The target is a YqaI-like protein from Bacillaceae: MRDHPVIEQINRTGFPNMISQPVHAGIDYFGSEILAGDEIVIDENTGEVVLKENLEDYLVEVYEFRFTTAE

The starting antibody Fv, with its heavy chain (HC) and light chain (LC) each numbered sequentially: VH: QVQLQESGPGLVKPSETLSLTCTVSGYSISSGGLKGWIRQPPGKGLEWIGSIFASGRTNYNPSLKTRVTISVDTSKNQFSLKLSSVTAADTAVYYCARNLRVPLESGLVLMSGGFIWGQGTMVTVSS VL: QSALTQPPSASGSPGQSVTISCTGTSSDPRFLERVSWYQQHPGKAPKLMIYEVSKRASGVPDRFSGSKSGNTASLTVSGLQAEDEADYYCSSRGLGPIFVFGGGTKLTVL

This is the structural model for those sequences.
């Protein structure tokens, strides 16, 4: 059940010492930690990376989206 | 035109709390955009104090974070800085700032990484 | 400790060009992807000149340009004029939502 120590290192730090580095800095636009296996969204227009769970906040913050209820 | 204006006491006694408010006009702060506070001691450079997102998420300069609180009041279109336990070292011009808002051809807006600044307010910490 | 290093001063004669450097750390190559430059005249608030490395803010003359090569961003001011005499600060977003400023460069027009 527990991941191999190398895998646990990747999951904690985002920077493996024996595996290729991730394409992200290990931190999303809001400062949340990105771990291996996390779902992410890459905004190709800005180059920003955000956790998928933070996408709505990102769209509001960076693009002025407004989330509301239809009548 | 978006404008920012700092307000608050210009003189604060040592050990007390510095409290400033930034009033934003020409734009609703609930619509997004990072809001920040920066200071500049006399004759010195710029120091980022902290920032707040529309969601209420805050990020503070690690050297100040134990003493800093930044908050938003969307009903007044304002955001605020509190800096506790001040000393003479906190004497500076204090600036509020926000992201540059860039309208795109698509009709969307992009909040840039650059800052638009208020005029600044001098705060002196002295007995 | 600033993670962005600028020369403390720069100078040029009217009509010439000057370049001000802003050097970051090499620990994250994306550190300089969103560099901004601010001009500050004495007693005034900083004014945004360049954002996102090379984009001019509204109303900024095209004699101000920005670029990046490796771990160094540069602000170039061509056709120097007396009003360009000011302090110039670079700024970037560090990892996550942390912001840093360079130490500033005093530009003198001779």
């Amino acid at each position: 059940m527990r991941d191999h120590p190398v895998i646990e290192q990747i999951n904690r730090t985002g920077f493996p010492n024996m595996i290729s580095q991730p394409v992200h800095a290990g931190i999303d636009y809001f400062g949340s930690e990105i771990l291996a296996g996390d779902e992410i969204v890459i905004d190709e227009n800005t180059g920003e990376v955000v956790l998928k769970e933070n996408l709505e906040d990102y769209l509001v913050e960076v693009y002025e989206f407004r989330f509301t209820t239809a009548e | 035109q978006v404008q920012l204006q700092e307000s608050g006491p210009g003189l604060v006694k040592p050990s007390e709390t510095l409290s400033l408010t930034c009033t934003v006009s020409g734009y609703s702060i609930s619509s997004g955009g990072l809001k920040g506070w920066i200071r500049q001691p006399p004759g010195k450079g710029l120091e980022w104090i902290g920032s707040i997102f529309a969601s209420g998420r805050t990020n503070y300069n690690p050297s100040l974070k134990t003493r800093v609180t930044i908050s938003v009041d969307t009903s007044k279109n304002q955001f605020s800085l509190k800096l506790s336990s001040v000393t003479a070292a906190d004497t500076a011009v204090y600036y509020c700032a926000r992201n540059l808002r860039v309208p795109l051809e698509s009709g969307l807006v992009l909040m840039s990484g650059g800052f638009i600044w208020g005029q600044g307010t001098m705060v002196t910490v002295s007995s | 400790q600033s993670a962005l290093t600028q020369p403390p001063s720069a100078s040029g004669s009217p009509g010439q060009s000057v370049t001000i450097s802003c050097t970051g750390t090499s620990s994250d190559p994306r550190f300089l992807e969103r560099v901004s430059w601010y001009q500050q005249h004495p007693g005034k608030a900083p004014k945004l000149m360049i954002y996102e490395v090379s984009k001019r803010a509204s109303g900024v003359p095209d004699r101000f340009s920005g670029s990046k090569s490796g771990n160094t961003a540069s602000l170039t001011v061509s056709g120097l004029q007396a009003e360009d005499e000011a302090d110039y600060y670079c700024s970037s977003r560090g990892l996550g939502p942390i912001f840093v400023f360079g130490g500033g460069t005093k530009l003198t027009v001779l």

Every structure and outcome here is a model's prediction, and none comes from an experiment.

## Candidate 1: HC Gly33

We begin in CDR-H1 with HC p.Gly33Arg, which is expected to reduce affinity. Gly33 hydrogen-bonds through its backbone to the target's Glu61, including one bond from backbone to backbone. Arginine might seem a natural partner for glutamate, but the model finds no reliable binding pose. Such a close approach may leave little room for a side chain.

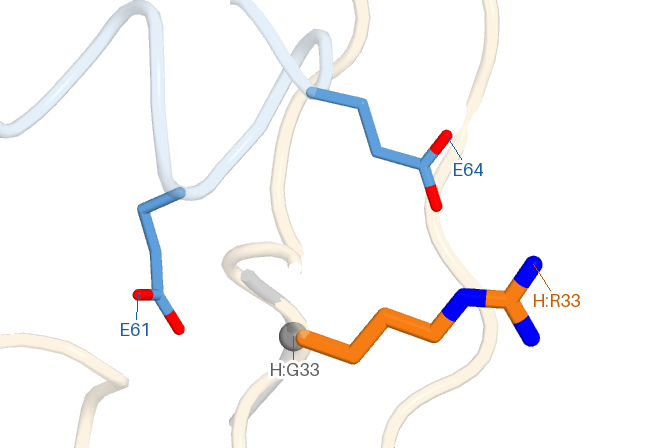
HC p.Gly33Arg overlaid on the earlier pose near Glu61 and Glu64, with the old side chain gray, the new one orange and target residues blue. Only one of the repeated predictions is pictured each time, with dashes for its possible hydrogen bonds; the text counts only contacts that most of the models share.

## Candidate 2: HC Ala54 and Arg57

In CDR-H2, HC p.Ala54Pro + p.Arg57Asn is also expected to lower affinity. Ala54 makes a backbone hydrogen bond to the target's Glu61. Arg57 rests against the target's Phe30, hydrogen-bonds to its Asn54 and forms a salt bridge with its Asp57. Proline has no backbone NH and asparagine has no charge, so either could explain why the variant finds no clear placement.

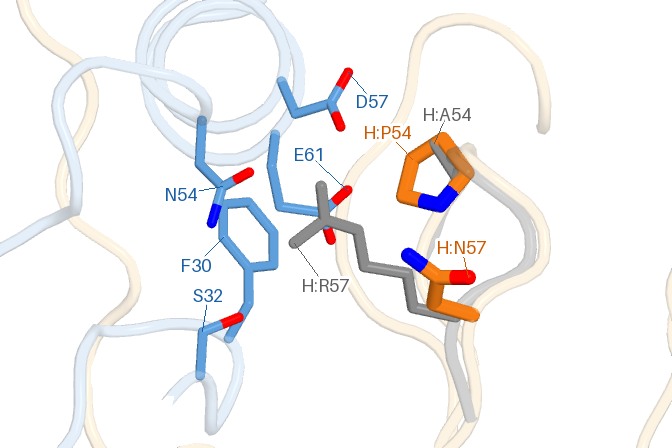
HC p.Ala54Pro + p.Arg57Asn overlaid on the earlier pose, with target Phe30, Asn54, Asp57 and Glu61.

## Candidate 3: HC Gly32 and Leu34

Affinity is expected to fall with HC p.Gly32Leu + p.Leu34Phe. These CDR-H1 neighbors of Gly33 only graze the target, Gly32 at Val60 and Glu61, and Leu34 at Glu61. The new pose is uncertain, perhaps because added bulk disturbs the backbone bonds between the two positions.

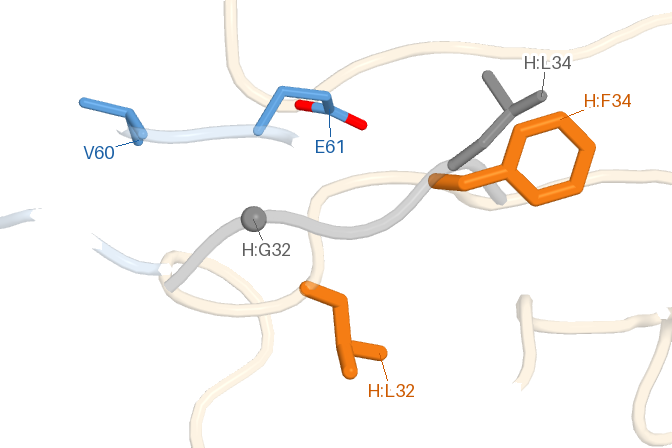
HC p.Gly32Leu + p.Leu34Phe overlaid on the earlier pose, beside target Val60 and Glu61.

## Candidate 4: HC Gly33 and Phe53

For HC p.Gly33Tyr + p.Phe53Arg, we expect a large reduction in affinity. Phe53, in CDR-H2, lies against the target's Tyr29, Phe30 and Glu61. This pair puts a charge against that largely aromatic patch and a ring where glycine approaches Glu61. No dependable pose emerges, and we cannot divide the blame.

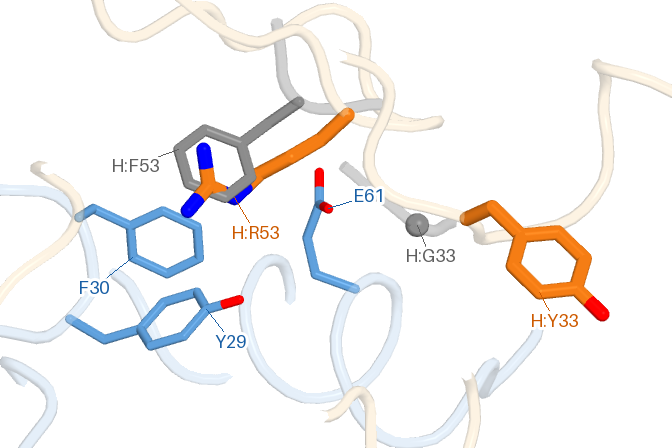
HC p.Gly33Tyr + p.Phe53Arg, with target Tyr29, Phe30 and Glu61.

## Candidate 5: HC Phe53 and Asn59

HC p.Phe53Gly + p.Asn59Asp, both in CDR-H2, is expected to weaken affinity. Glycine removes the ring that covers the target's Tyr29 and Phe30. Asn59 only brushes that same Phe30, but aspartate brings negative charge toward an already acidic target. Either change might leave the binding mode as unsettled as it is here.

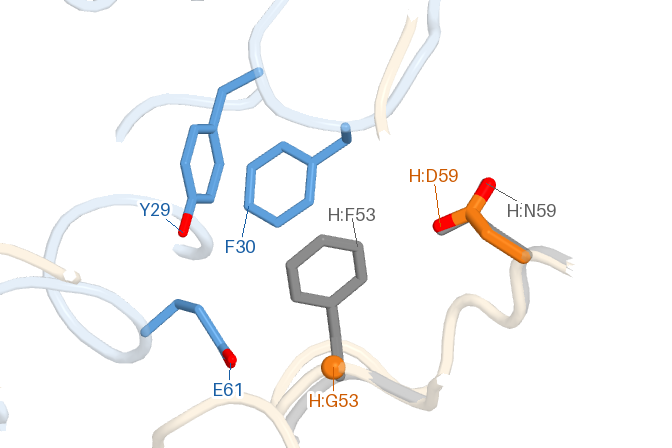
HC p.Phe53Gly + p.Asn59Asp overlaid on the earlier pose, with target Tyr29, Phe30 and Glu61.

## Candidate 6: HC Arg101

Moving to CDR-H3, HC p.Arg101His is expected to reduce affinity sharply. Arg101 lies along the target's Glu64 and forms a salt bridge with it. Histidine is shorter and mostly neutral, and the model can no longer place the binder with confidence. Since this is a single mutation, it points to the salt bridge as an anchor.

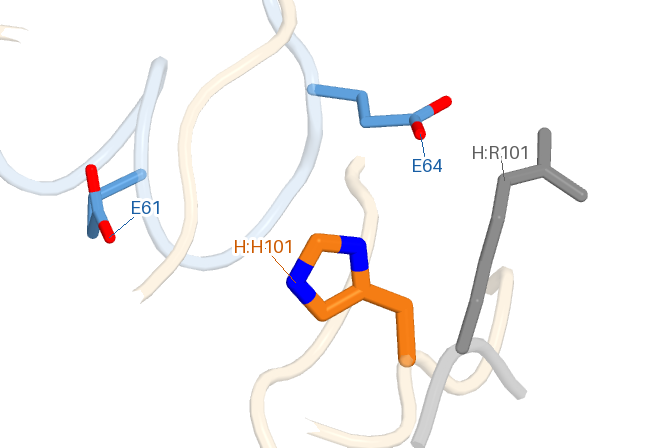
HC p.Arg101His overlaid on the earlier pose, near target Glu61 and Glu64.

## Candidate 7: HC Arg101 and LC Arg30

Pair that mutation with one in CDR-L1, as HC p.Arg101His + LC p.Arg30Tyr, and expected affinity drops below that of the best design so far. LC Arg30 sits against the target's His24 and Ala25. The penalty is smaller than for histidine alone, but without a trustworthy pose, contacts cannot tell us why.

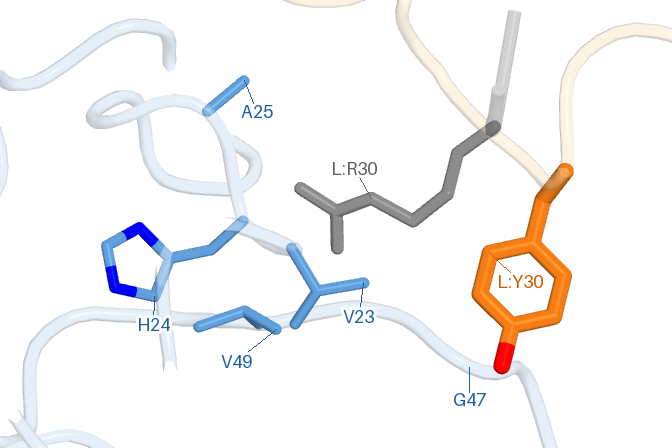
LC p.Arg30Tyr, with target Val23, His24, Ala25, Gly47 and Val49.

## Candidate 8: HC Gly33 and LC Arg30

HC p.Gly33Arg + LC p.Arg30Glu is expected to reduce affinity. It reverses the charge beside the target's His24 and Ala25, and again yields no clear pose. The HC mutation is unfavorable on its own, so we learn little about the glutamate.

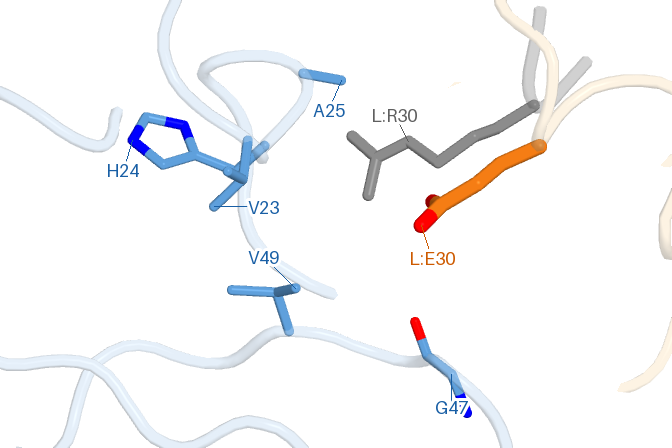
LC p.Arg30Glu overlaid on the earlier pose, with target Val23, His24, Ala25, Gly47 and Val49.

## Candidate 9: HC Phe53

With HC p.Phe53Ile, expected affinity is about unchanged. Isoleucine keeps contact with the target's Phe30 and Glu61 but loses Tyr29. HC Arg57 trades its bonds to target Asn54 and Asp57 for one to the Phe30 backbone, while HC Leu108 and LC Arg34 gain packing against target Phe65 and Thr46, respectively. Another hydrophobic residue can apparently serve here, but the starting design remains the best so far.

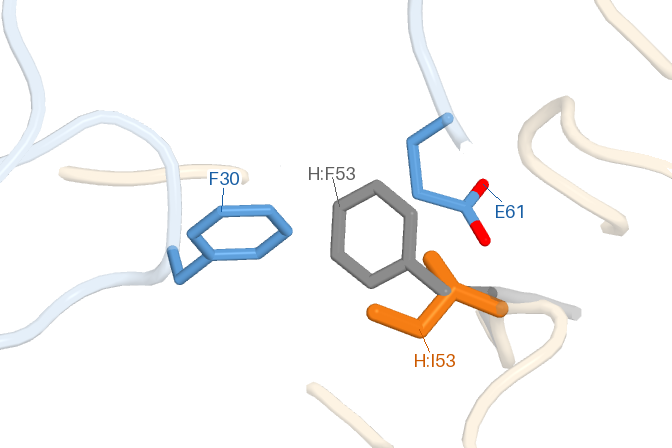
HC p.Phe53Ile with target Phe30 and Glu61, the old binder overlaid on the new pose.

## Candidate 10: LC Arg93

In CDR-L3, LC p.Arg93Asn is expected to diminish affinity. Arg93 does two jobs, leaning on the target's Tyr29 and pairing with its Glu48. Asparagine has neither the reach nor the charge, which probably explains why the pose becomes uncertain.

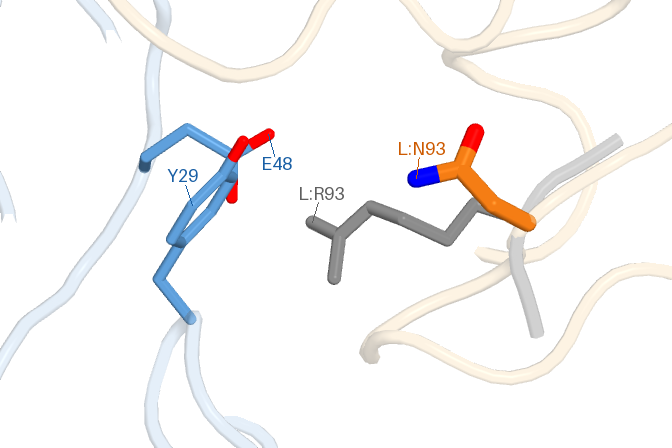
LC p.Arg93Asn overlaid on the earlier pose, with target Tyr29 and Glu48.

## Candidate 11: HC Leu100 and Leu104

Back in CDR-H3, HC p.Leu100Glu + p.Leu104Phe is expected to enhance affinity. Neither leucine has a stable target contact, and neither does the new Glu100. Phe104, however, reaches the target's Asn45 and Tyr63. Elsewhere, HC Ser55 gains contact with target Asp57, and HC Val109 loses contact with target Glu64. The ring's added packing is a plausible cause, though neither mutation is tested alone. We carry both forward.

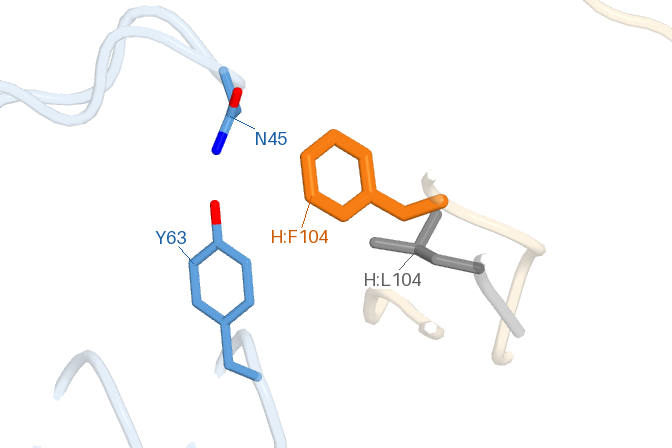
HC p.Leu104Phe, with target Asn45 and Tyr63.

## Candidate 12: HC Phe53 and Ala54

On this new background, HC p.Phe53Ile + p.Ala54Gly is expected to cut affinity substantially. The mutations shrink the side chain against the target's Tyr29 and Phe30 and add flexibility where the backbone bonds to its Glu61. No convincing pose results. Isoleucine alone is tolerated in the starting design, so suspicion falls on the glycine or the combination, although the background differs too.

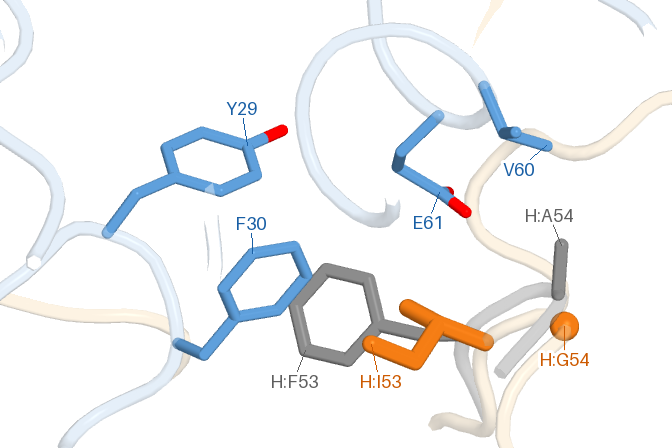
HC p.Phe53Ile + p.Ala54Gly overlaid on the earlier pose, with target Tyr29, Phe30, Val60 and Glu61.

## Candidate 13: HC Leu110

Enhanced affinity is expected from HC p.Leu110Ile, in CDR-H3. Leucine touches the target's Thr46, Val62 and Tyr63. Isoleucine keeps only the last two, while neighboring HC Val109 regains target Glu64. The branched side chain may seat the loop differently, but these contacts do not fully explain the gain. This becomes the best design so far.

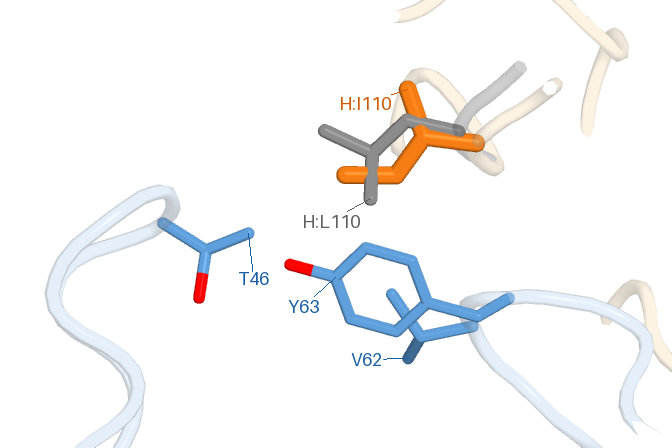
HC p.Leu110Ile, with target Thr46, Val62 and Tyr63.

## Candidate 14: HC Ala54 and LC Pro29

HC p.Ala54Ile + LC p.Pro29Ile is expected to lower affinity. HC Ile54 keeps the backbone bond to the target's Glu61 and adds packing against it, while in CDR-L1, Ile29 loses proline's faint contact with target Val23 and Ala25. Further off, HC Leu34 loses its backbone bond to target Glu61, and HC Arg98 its salt bridge with target Glu64. A hydrogen bond to the target's Thr46 backbone passes from LC Arg30 to LC Arg34. The polar losses may outweigh the extra packing.

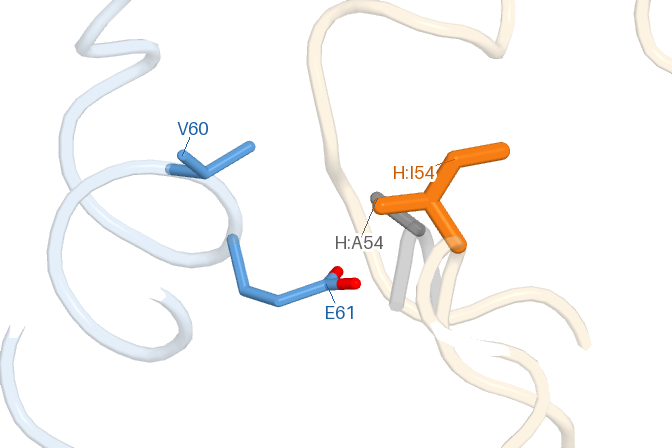
HC p.Ala54Ile, with target Val60 and Glu61.

## Candidate 15: HC Ala54 and LC Arg93

We expect HC p.Ala54His + LC p.Arg93Tyr to reduce affinity greatly. Histidine adds bulk where the backbone meets the target's Glu61. Tyrosine could in principle pack against the target's Tyr29, but cannot replace the salt bridge to its Glu48. The pose is unresolved, as with asparagine at LC position 93, though the histidine may also contribute.

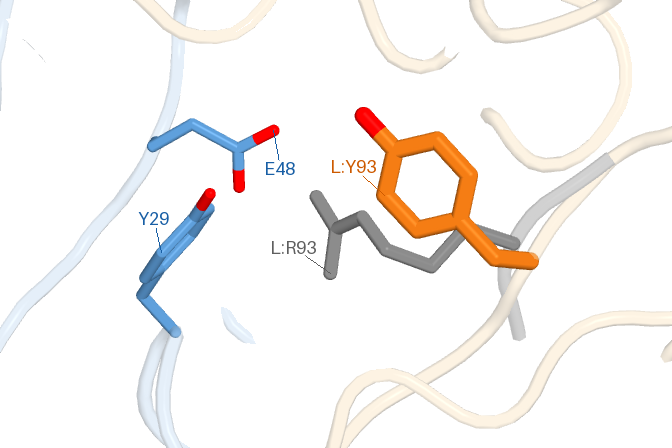
LC p.Arg93Tyr overlaid on the earlier pose, with target Tyr29 and Glu48.

## Candidate 16: HC Tyr27 and Ile110

HC p.Tyr27Phe + p.Ile110Arg is expected to enhance affinity. Position 27, in CDR-H1, makes no lasting target contact with either ring. Arg110 gives up the target's Val62, keeps Tyr63, adds packing against Asn45 and Thr46, and hydrogen-bonds to Asn45. HC Val109 again loses target Glu64. Arginine's long stem and polar tip seem suited to this mixed surface, though its effect is not isolated. Both mutations join the best design so far.

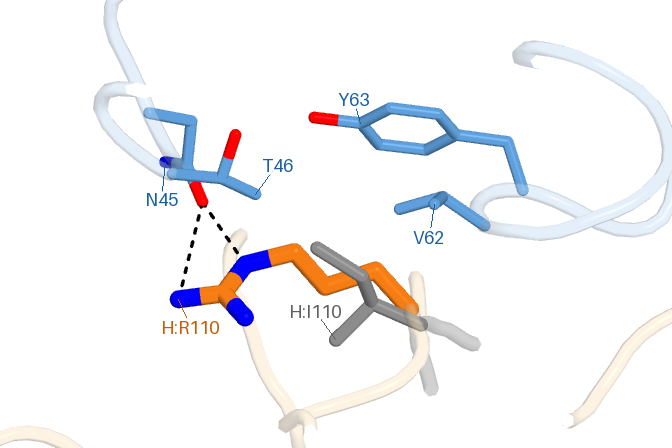
HC p.Ile110Arg, with target Asn45, Thr46, Val62 and Tyr63.

## Candidate 17: HC Leu34 and LC Lys55

For HC p.Leu34Gly + LC p.Lys55Arg, expected affinity declines. HC Gly34 preserves the backbone bond to the target's Glu61, and LC Arg55, in CDR-L2, loses only lysine's glancing contact with target Asn45. These small differences do not explain the outcome, though losing the leucine might loosen CDR-H1.

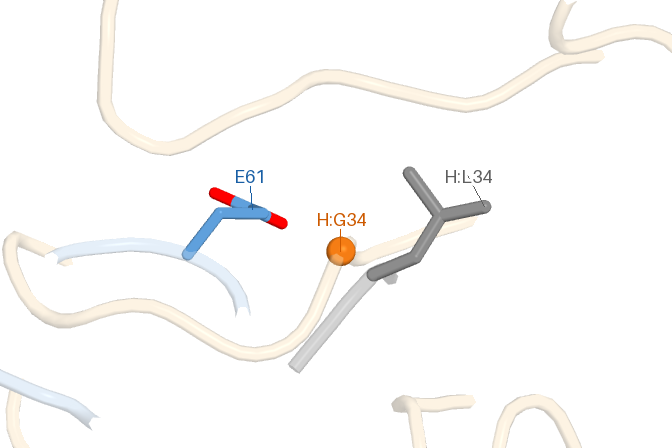
HC p.Leu34Gly, with target Glu61.

## What the predictions favor

The best design overall is candidate 16, carrying HC p.Tyr27Phe + p.Leu100Glu + p.Leu104Phe + p.Leu110Arg. Its interface is confidently modelled, and it is expected to have much higher affinity than the starting design.

Its sequence is: VH: QVQLQESGPGLVKPSETLSLTCTVSGFSISSGGLKGWIRQPPGKGLEWIGSIFASGRTNYNPSLKTRVTISVDTSKNQFSLKLSSVTAADTAVYYCARNERVPFESGLVRMSGGFIWGQGTMVTVSS VL: QSALTQPPSASGSPGQSVTISCTGTSSDPRFLERVSWYQQHPGKAPKLMIYEVSKRASGVPDRFSGSKSGNTASLTVSGLQAEDEADYYCSSRGLGPIFVFGGGTKLTVL

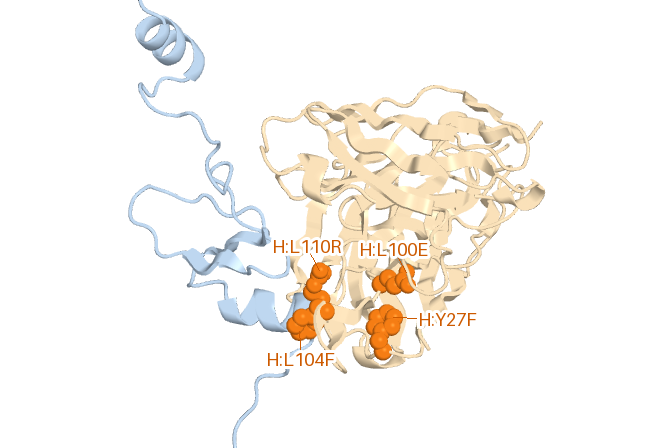
The whole final complex, with the target pale blue, the binder pale orange and side chains that differ from the start as orange spheres.

So what does this target want? The predictions favor positive charge opposite two of its glutamates: HC Arg98 and Arg101 at Glu64, and LC Arg34 and Arg93 at Glu48. Its Glu61 is held through the backbone of HC Gly33, Leu34 and Ala54, and its Val62 through that of HC Met111.

The target's Tyr29 and Phe30 suit hydrophobic cover from HC Phe53, where isoleucine is tolerated alone, with LC Pro97 and HC Arg57 also against Phe30. On the light-chain side, LC Leu95 covers target Ala25 and Ile27, and LC Arg30 bonds to the backbone of target Thr46 and Gly47.

Every predicted gain involves CDR-H3 near the target's Asn45, Thr46 and Tyr63. The favored design places an aromatic ring at HC position 104 and a long, hydrogen-bonding side chain at HC position 110.

The predictions argue against replacing HC Arg101 or LC Arg93, and against adding bulk at HC Gly33. They also suggest caution with HC Leu34 and Ala54, and with glycine or a charge at HC position 53, although that evidence comes only from paired mutations.